# Design review: an antibody Fv against a Prevotella XRE-family regulator

The target was a DNA-binding transcriptional regulator of the XRE family from an unclassified Prevotella, and the sequence used may represent a single domain.

Target: MTDRDETRRRIGLRIAEIRAARKISQTQLAGLTGIKQGNISRIELGRYSVGLDTLETIARALGCTVDFVEAGE

Starting Fv: VH: EVQLVESGGGLIQPGGSLRLSCSASEFTFGVYLDTWVRQAPGKGLEWVSIINLNGGTNYADSVKGRFSISRDDSRNTLYLQMNSLRAEDTAVYYCARLVITFDSSGPSLAYLIWGQGTMVTVSS VL: QSALTQPPSASGSPGQSVTISCTGTRSDIGDLDHLSWYQQHPGKAPKLIISEGSIRASGVPARFSGSKSGNRASLTVSGLQTEDEADYYCSSINLSDRTIVFGTGTKVTVL

Predicted starting complex, target first:
Amino acid sequence: MTDRDETRRRIGLRIAEIRAARKISQTQLAGLTGIKQGNISRIELGRYSVGLDTLETIARALGCTVDFVEAGE
Amino acid sequence: EVQLVESGGGLIQPGGSLRLSCSASEFTFGVYLDTWVRQAPGKGLEWVSIINLNGGTNYADSVKGRFSISRDDSRNTLYLQMNSLRAEDTAVYYCARLVITFDSSGPSLAYLIWGQGTMVTVSS
Amino acid sequence: QSALTQPPSASGSPGQSVTISCTGTRSDIGDLDHLSWYQQHPGKAPKLIISEGSIRASGVPARFSGSKSGNRASLTVSGLQTEDEADYYCSSINLSDRTIVFGTGTKVTVL
């Protein structure tokens, strides 16, 4: 398992958590973003690597921004 | 407090083309999708088109293939290209923003905010 | 042609109440999703009154109230005032397929 694999799973889980907290279904998130629901599912499971623009689109649909978090905080 | 301002309406002959614009005075906080809604004189509201966050589009059957929605993010401007205009396209065209807000304790809210409209008249 | 049916008109004297129905009439609609009500005075753009069937928009008087259940929603204007004379539209928004449907509209007259 690589650091990139671990990051995909962590970010995917975070997306699923925020979506569930906002009570948005995967199908609704697909509707808002234009991303197919099956790809939303793969992204949340960490089985699909997304580019920055796609990640920003998902973040925007969830009322979030994409940013860096400094290590050691 | 976003204000949506439409422009580009006018008188055009059948078969002609027209491009509408909608400018936002400030960015809307939260999540939104931009849309066009029209109202023929003395008639009700009719949804025309919507553009989603990744740029994908959807259209009412009555305008599909003739109208094209687009957005220029650098100018915060929404467009509607109207081709092959017909008399039945005569209407006030509203830019409407579908706003989605999240409550910390409840489900999302979804509703429209409206511009003031621009009149399109298609007549010989 | 609209999937949401409203009565074409309703009227009342000042101080009375008027209730406007909004009913899904096509099989594809099912329950009313994100249901909102808009007020439109002549020559003006629509303005949001109620979202989610019952939540008043900021600055909307408490005499406006709404409810929804299944494929039916209602808007009630109590304590009717002259400025309430307007057209009223319901709208249903489905976020999954990004469809927006408007009701047929109701003209409210204050007698």

Binder residues carry the prefix HC (heavy chain) or LC (light chain), and unprefixed residues belong to the target. Numbering runs sequentially along each chain and follows no antibody scheme.

The site was largely helical, covering the stretch from R22 to G34 and a second segment around R60, A61 and L62. In the starting design, CDR-H1 lay against L32, R60 and A61, while CDR-H2 hydrogen-bonded to the backbone from L32 to G34. CDR-H3 reached R22, I24, L32 and L62, and CDR-L3 met T27, Q28 and G31.

Every structure and every effect on binding described here was computed, not measured. Each mutant was built on the incumbent, the best design up to that point, and compared with it.

1. HC N52V gave a much higher predicted affinity and became the incumbent. This CDR-H2 position only grazed G31, L32, T33 and G34, both before and after the replacement, although LC S96 gained a hydrogen bond to the Q28 backbone. The direct contacts did not explain so large a change. A small nonpolar side chain may have suited this partly covered spot better than an amide that needs polar partners.

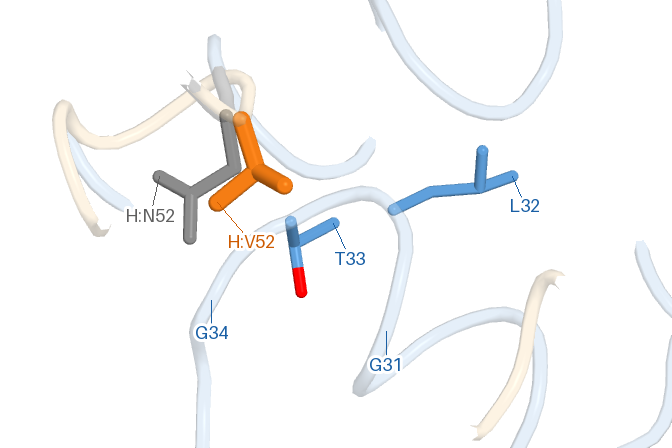
HC N52V beside G31, L32, T33 and G34, with the old side chain in gray, the new one in orange and target residues in blue. Only one of the repeated predictions is pictured each time, with dashes for its possible hydrogen bonds; the text follows the consensus of the predictions, so the two can differ.

2. HC S108Q left predicted affinity about the same, and the incumbent stayed. In CDR-H3, the serine had hydrogen-bonded to the R22 backbone, whereas glutamine merely brushed R22, K23, I24 and Q28. HC F102 also lost contact with L62, and LC S96 lost its bond to Q28. The neutral result suggested that none of these interactions was decisive.

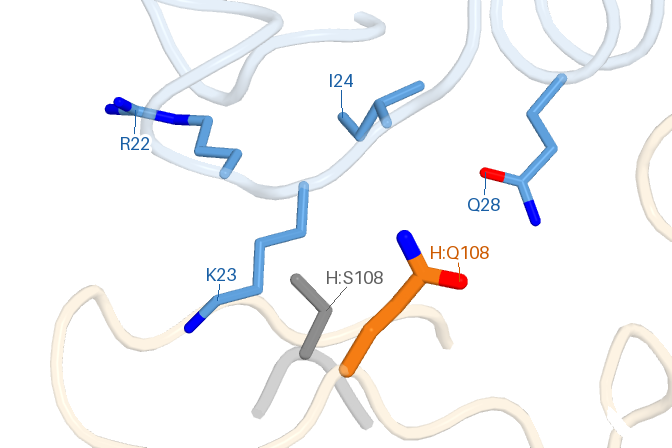
HC S108Q near R22, K23, I24 and Q28.

3. HC V52I lowered predicted affinity and was dropped. Isoleucine made the same glancing contacts from G31 to G34, and LC R98 gained a hydrogen bond to the G31 backbone. However, nearby HC N54 lost its main-chain bond with T33, along with its hydrogen bond and packing at G34. One extra carbon seemed enough to disturb the way CDR-H2 sat on the target.

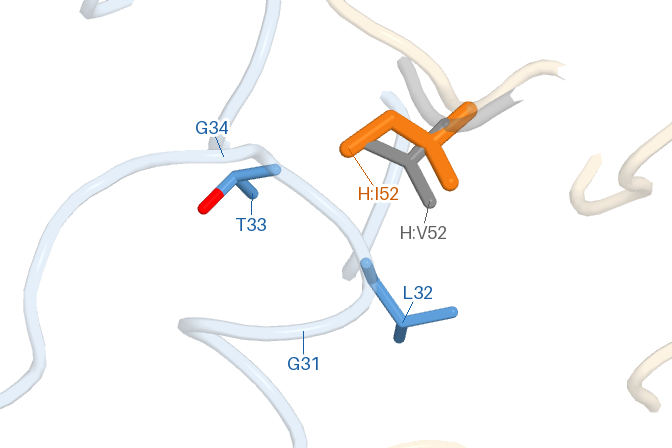
HC V52I alongside G31, L32, T33 and G34.

4. With LC S96Y, predicted affinity was lower, so serine was retained. The CDR-L3 serine had packed against T27 and hydrogen-bonded to both T27 and the Q28 backbone, and tyrosine kept only the packing. HC D73 gained a salt bridge with R60, but HC F102 lost L62, HC S108 lost its bond to R22, and LC L95 lost Q28. The ring was probably too large for this position and shifted the wider interface.

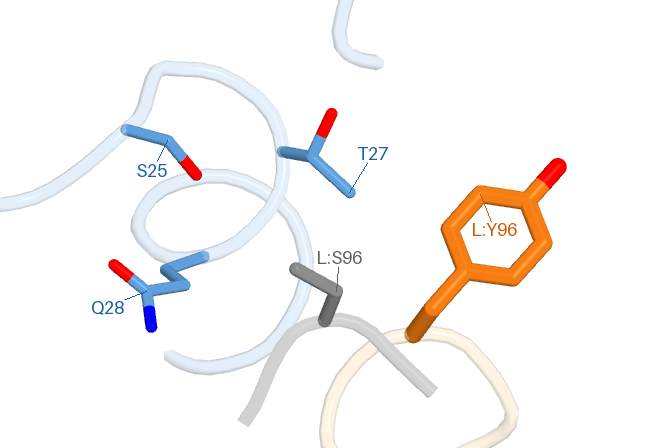
LC S96Y with S25, T27 and Q28.

5. HC V31I also came out lower in predicted affinity and was not kept. Both side chains rested on A61 from CDR-H1, so the added bulk found no new partner. Farther away, the hydrogen bond from HC S108 to R22 disappeared. Since mutant 2 had lost that bond without penalty, the contacts offered no clear explanation.

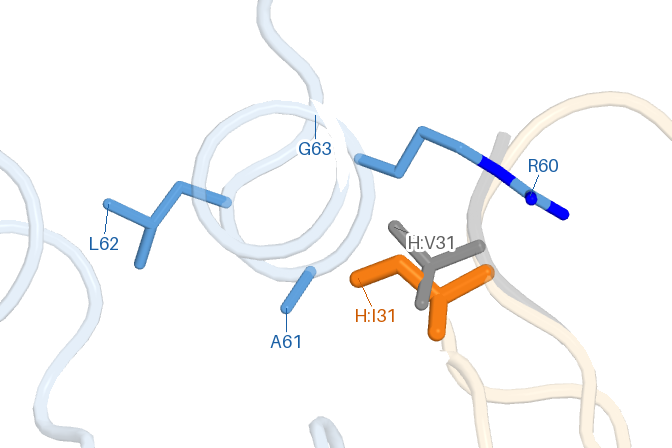
HC V31I next to R60, A61, L62 and G63.

6. HC S108F raised predicted affinity and took over as the incumbent. The hydrogen bond to the R22 backbone gave way to packing against K23 and I24. An aromatic ring can cover both an isoleucine and the aliphatic stem of a lysine. Taken with the neutral result for glutamine, this suggested that nonpolar coverage counted for more here than length or hydrogen bonding.

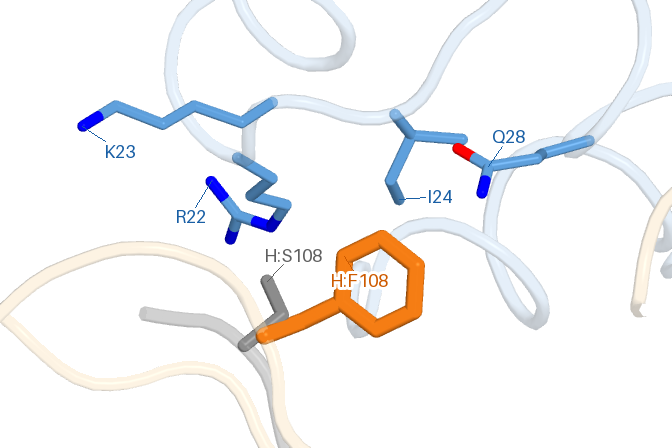
HC S108F near R22, K23, I24 and Q28.

7. Predicted affinity was higher for HC G56S/LC R98M, and both replacements were carried forward. In CDR-H2, the glycine had made no stable contact, while serine lightly touched G34. In CDR-L3, methionine lay on G31 as arginine had, and LC S96 lost its bond to the Q28 backbone. Removing a positive charge near G31 may have helped, as may stiffening CDR-H2, but neither replacement was tested alone.

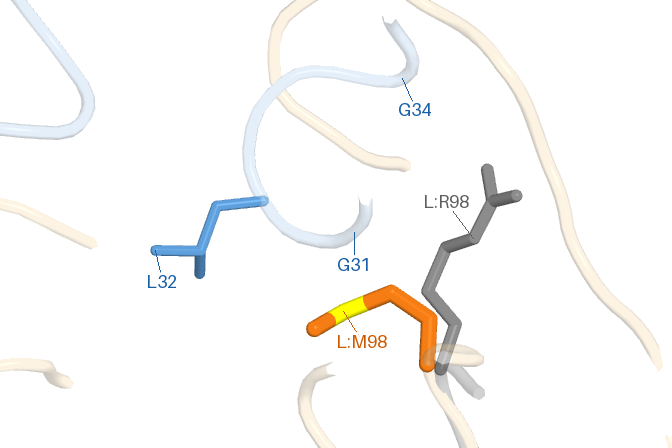
LC R98M with G31, L32 and G34.

8. HC V52N/HC F102W had a much lower predicted affinity and was discarded. The restored asparagine again skimmed G31 through G34. In CDR-H3, phenylalanine had packed against R22, I24 and L62, whereas tryptophan kept R22 and L62 but exchanged I24 for G63. Because this mutant undid the large gain of mutant 1, the reversion could have accounted for the fall, leaving the effect of tryptophan unresolved.

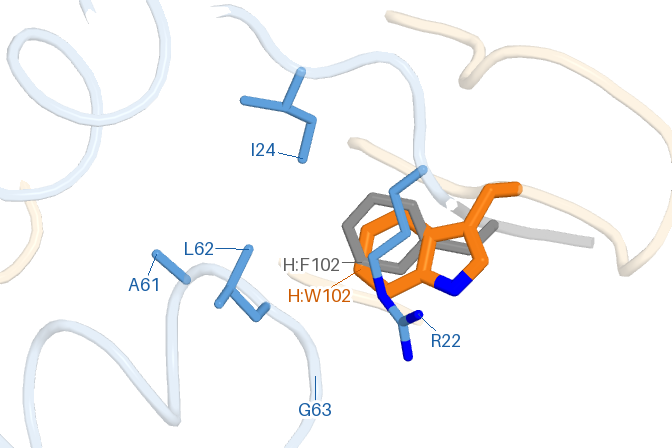
HC F102W among R22, I24, A61, L62 and G63.

9. HC L33F sharply lowered predicted affinity, and the incumbent stood. This CDR-H1 residue contacted the target's L32 as either leucine or phenylalanine. With the ring in place, though, HC I100 lost its own contact with L32, HC F108 lost K23, and LC S96 lost its hydrogen bond to T27. The space around L32 appeared too crowded for the larger, more rigid side chain.

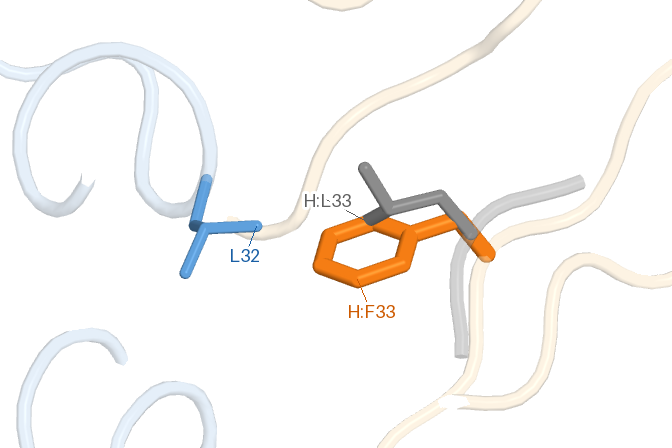
HC L33F against L32.

10. For HC L53E, predicted affinity was far lower, so leucine remained in CDR-H2. It had packed against L32, R60 and A61, bridging the two segments of the site. Glutamate preserved the main-chain hydrogen bond with L32, but packed against T33 and T57 instead and formed a salt bridge with R60. The ion pair apparently could not repay the lost hydrophobic packing and the cost of partly burying a carboxylate.

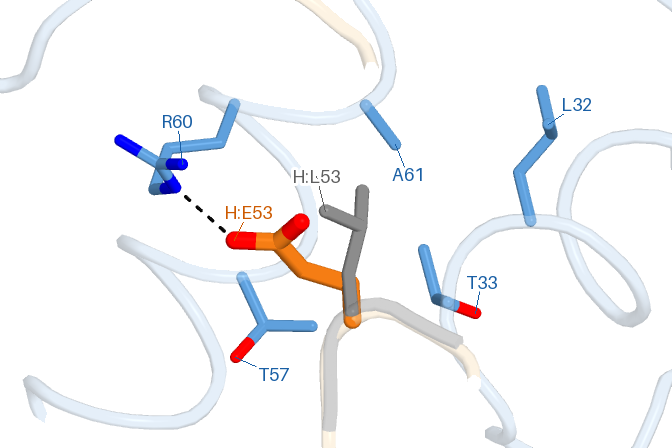
HC L53E with L32, T33, T57, R60 and A61.

11. HC F102V/HC P107Q produced a much lower predicted affinity, and neither replacement was adopted. Valine still reached R22 but fell short of I24 and L62. Proline had rested on K23, whereas glutamine made no lasting contact, and the bond from LC S96 to T27 was also lost. Reduced nonpolar coverage and a looser CDR-H3 were both plausible causes, and the two replacements could not be separated.

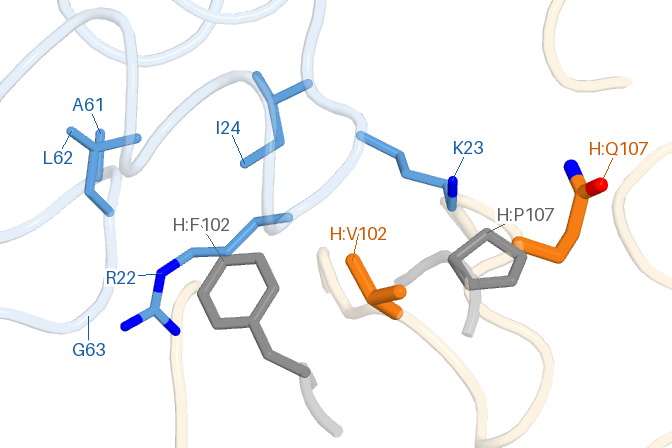
HC F102V/HC P107Q near R22, K23, I24, A61, L62 and G63.

12. HC N54L was much lower in predicted affinity and was set aside. Besides its main-chain bond with T33, the asparagine had hydrogen-bonded to the backbone of T33 and G34 and packed against both. Leucine kept the main-chain bond and packed against T33, I35 and T57, while HC L53 gained T57 and HC F102 gained G63. The added packing did not compensate, probably because leucine could not satisfy the exposed backbone groups of this target loop.

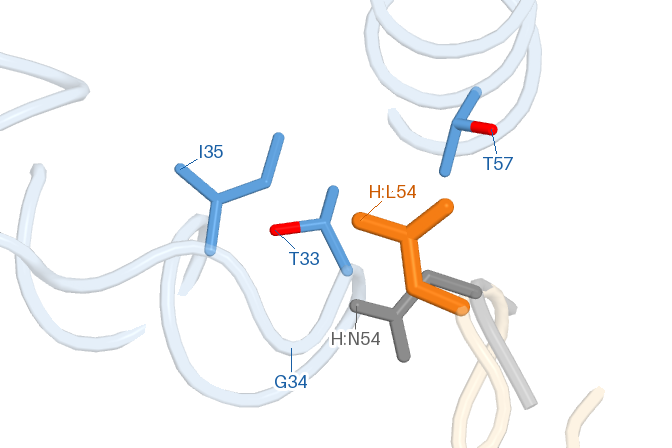
HC N54L beside T33, G34, I35 and T57.

13. Predicted affinity fell with LC L95Q, which was not retained. Both residues lay against Q28 from CDR-L3, and glutamine formed no hydrogen bond there. Neighboring LC S96 lost its bond and packing at T27, and HC F108 lost K23, although HC F102 gained G63. Leucine may have helped hold the adjacent loops in position.

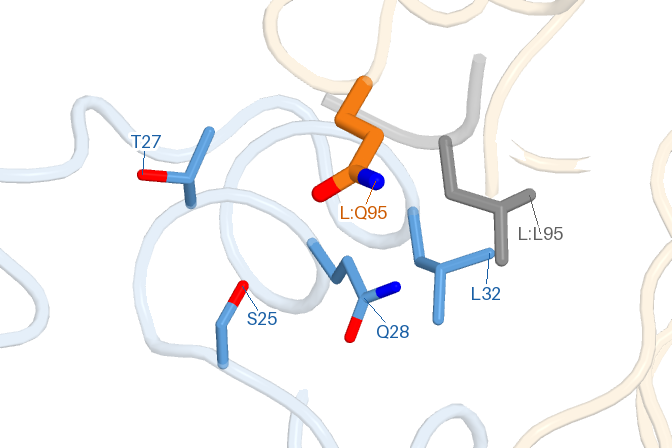
LC L95Q with S25, T27, Q28 and L32.

14. HC G30Y/LC D97E showed higher predicted affinity and became the incumbent. The CDR-H1 glycine had made no stable contact, but tyrosine spread over R60, G63, C64 and T65. Its main chain hydrogen-bonded to R60 and its side chain to the C64 backbone, and HC F102 picked up G63. The CDR-L3 position stayed clear of the target with either acid. The contacts pointed to tyrosine extending the interface, although no mutant isolated its contribution.

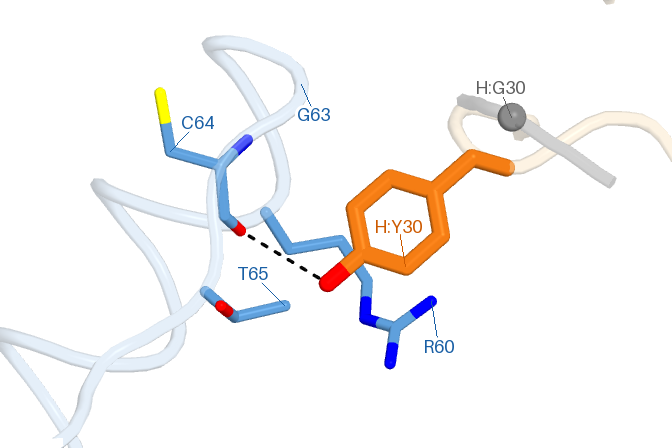
HC G30Y over R60, G63, C64 and T65.

15. HC V31I, repeated on this background, left predicted affinity essentially unchanged and was not taken up. Isoleucine kept the contact with A61 and added G63, while HC F102 lost G63, so one contact was traded for another. The penalty seen in mutant 5 did not recur, but on neither background did the larger residue improve on valine.

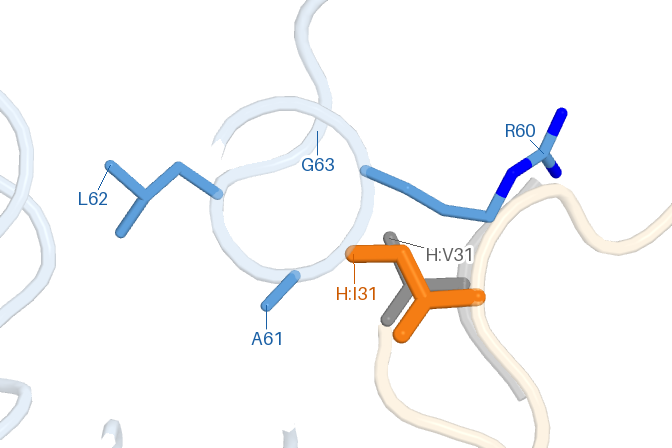
HC V31I beside R60, A61, L62 and G63.

16. HC Y30F made no appreciable difference to predicted affinity, and tyrosine stayed. Phenylalanine retained the main-chain bond to R60 and the packing on R60, G63, C64 and T65, losing only the hydrogen bond to the C64 backbone. The hydroxyl therefore seemed dispensable, and any benefit at this position more likely came from the features the two residues shared.

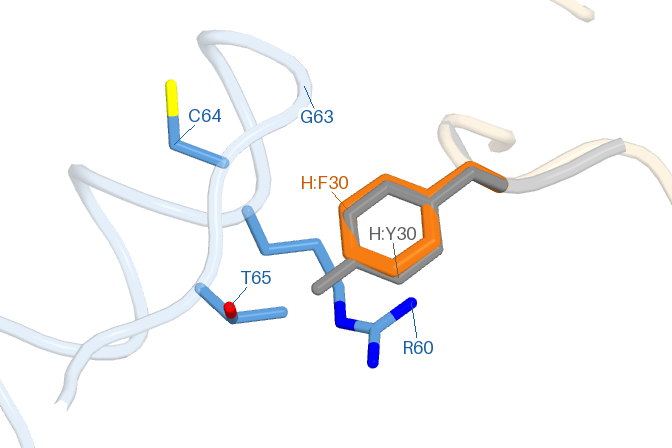
HC Y30F over R60, G63, C64 and T65.

The best design overall was mutant 14, which carried HC G30Y/N52V/G56S/S108F and LC D97E/R98M. Its predicted affinity was much higher than that of the starting Fv, and its interface was modelled with confidence.

Final Fv: VH: EVQLVESGGGLIQPGGSLRLSCSASEFTFYVYLDTWVRQAPGKGLEWVSIIVLNGSTNYADSVKGRFSISRDDSRNTLYLQMNSLRAEDTAVYYCARLVITFDSSGPFLAYLIWGQGTMVTVSS VL: QSALTQPPSASGSPGQSVTISCTGTRSDIGDLDHLSWYQQHPGKAPKLIISEGSIRASGVPARFSGSKSGNRASLTVSGLQTEDEADYYCSSINLSEMTIVFGTGTKVTVL

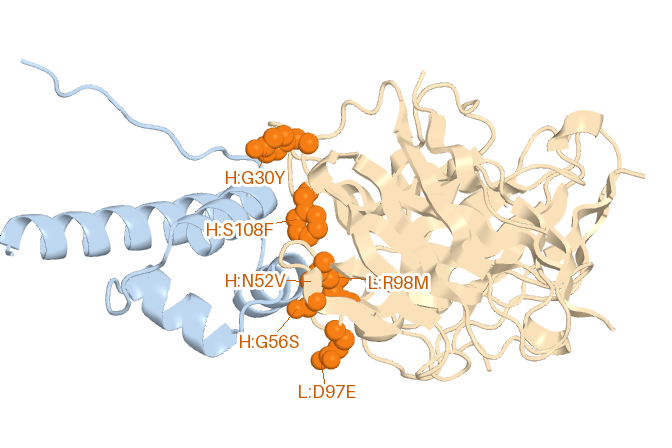
The final complex, with the target in pale blue, the binder in pale orange and side chains that differ from the start as orange spheres.

For this target, the predictions favored a closely fitted nonpolar core with precise backbone recognition beside it. Around L32 and A61, that meant aliphatic residues: leucine at HC 33 and HC 53, valine at HC 31, and a small valine at HC 52. HC I100 also contacted L32 but was never varied. The backbone of T33 and G34 was best served by the amide of HC N54.

Aromatic rings suited the flanks, with HC F108 on K23 and I24, and tyrosine or phenylalanine at HC 30 over R60 and G63 to T65. HC F102, spanning R22, I24 and L62, and HC P107, on K23, looked worth preserving, though they were only changed in double mutants. At T27 and Q28, the predictions preferred the small polar LC S96 beside the nonpolar LC L95. HC S56, LC E97 and LC M98 were supported only as members of pairs.

The predictions argued against extra bulk at HC 33, HC 52 and LC 96, against a polar residue at HC 52 or LC 95, and against leucine in place of HC N54. They also disfavored giving up the packing of HC L53 for a salt bridge with R60.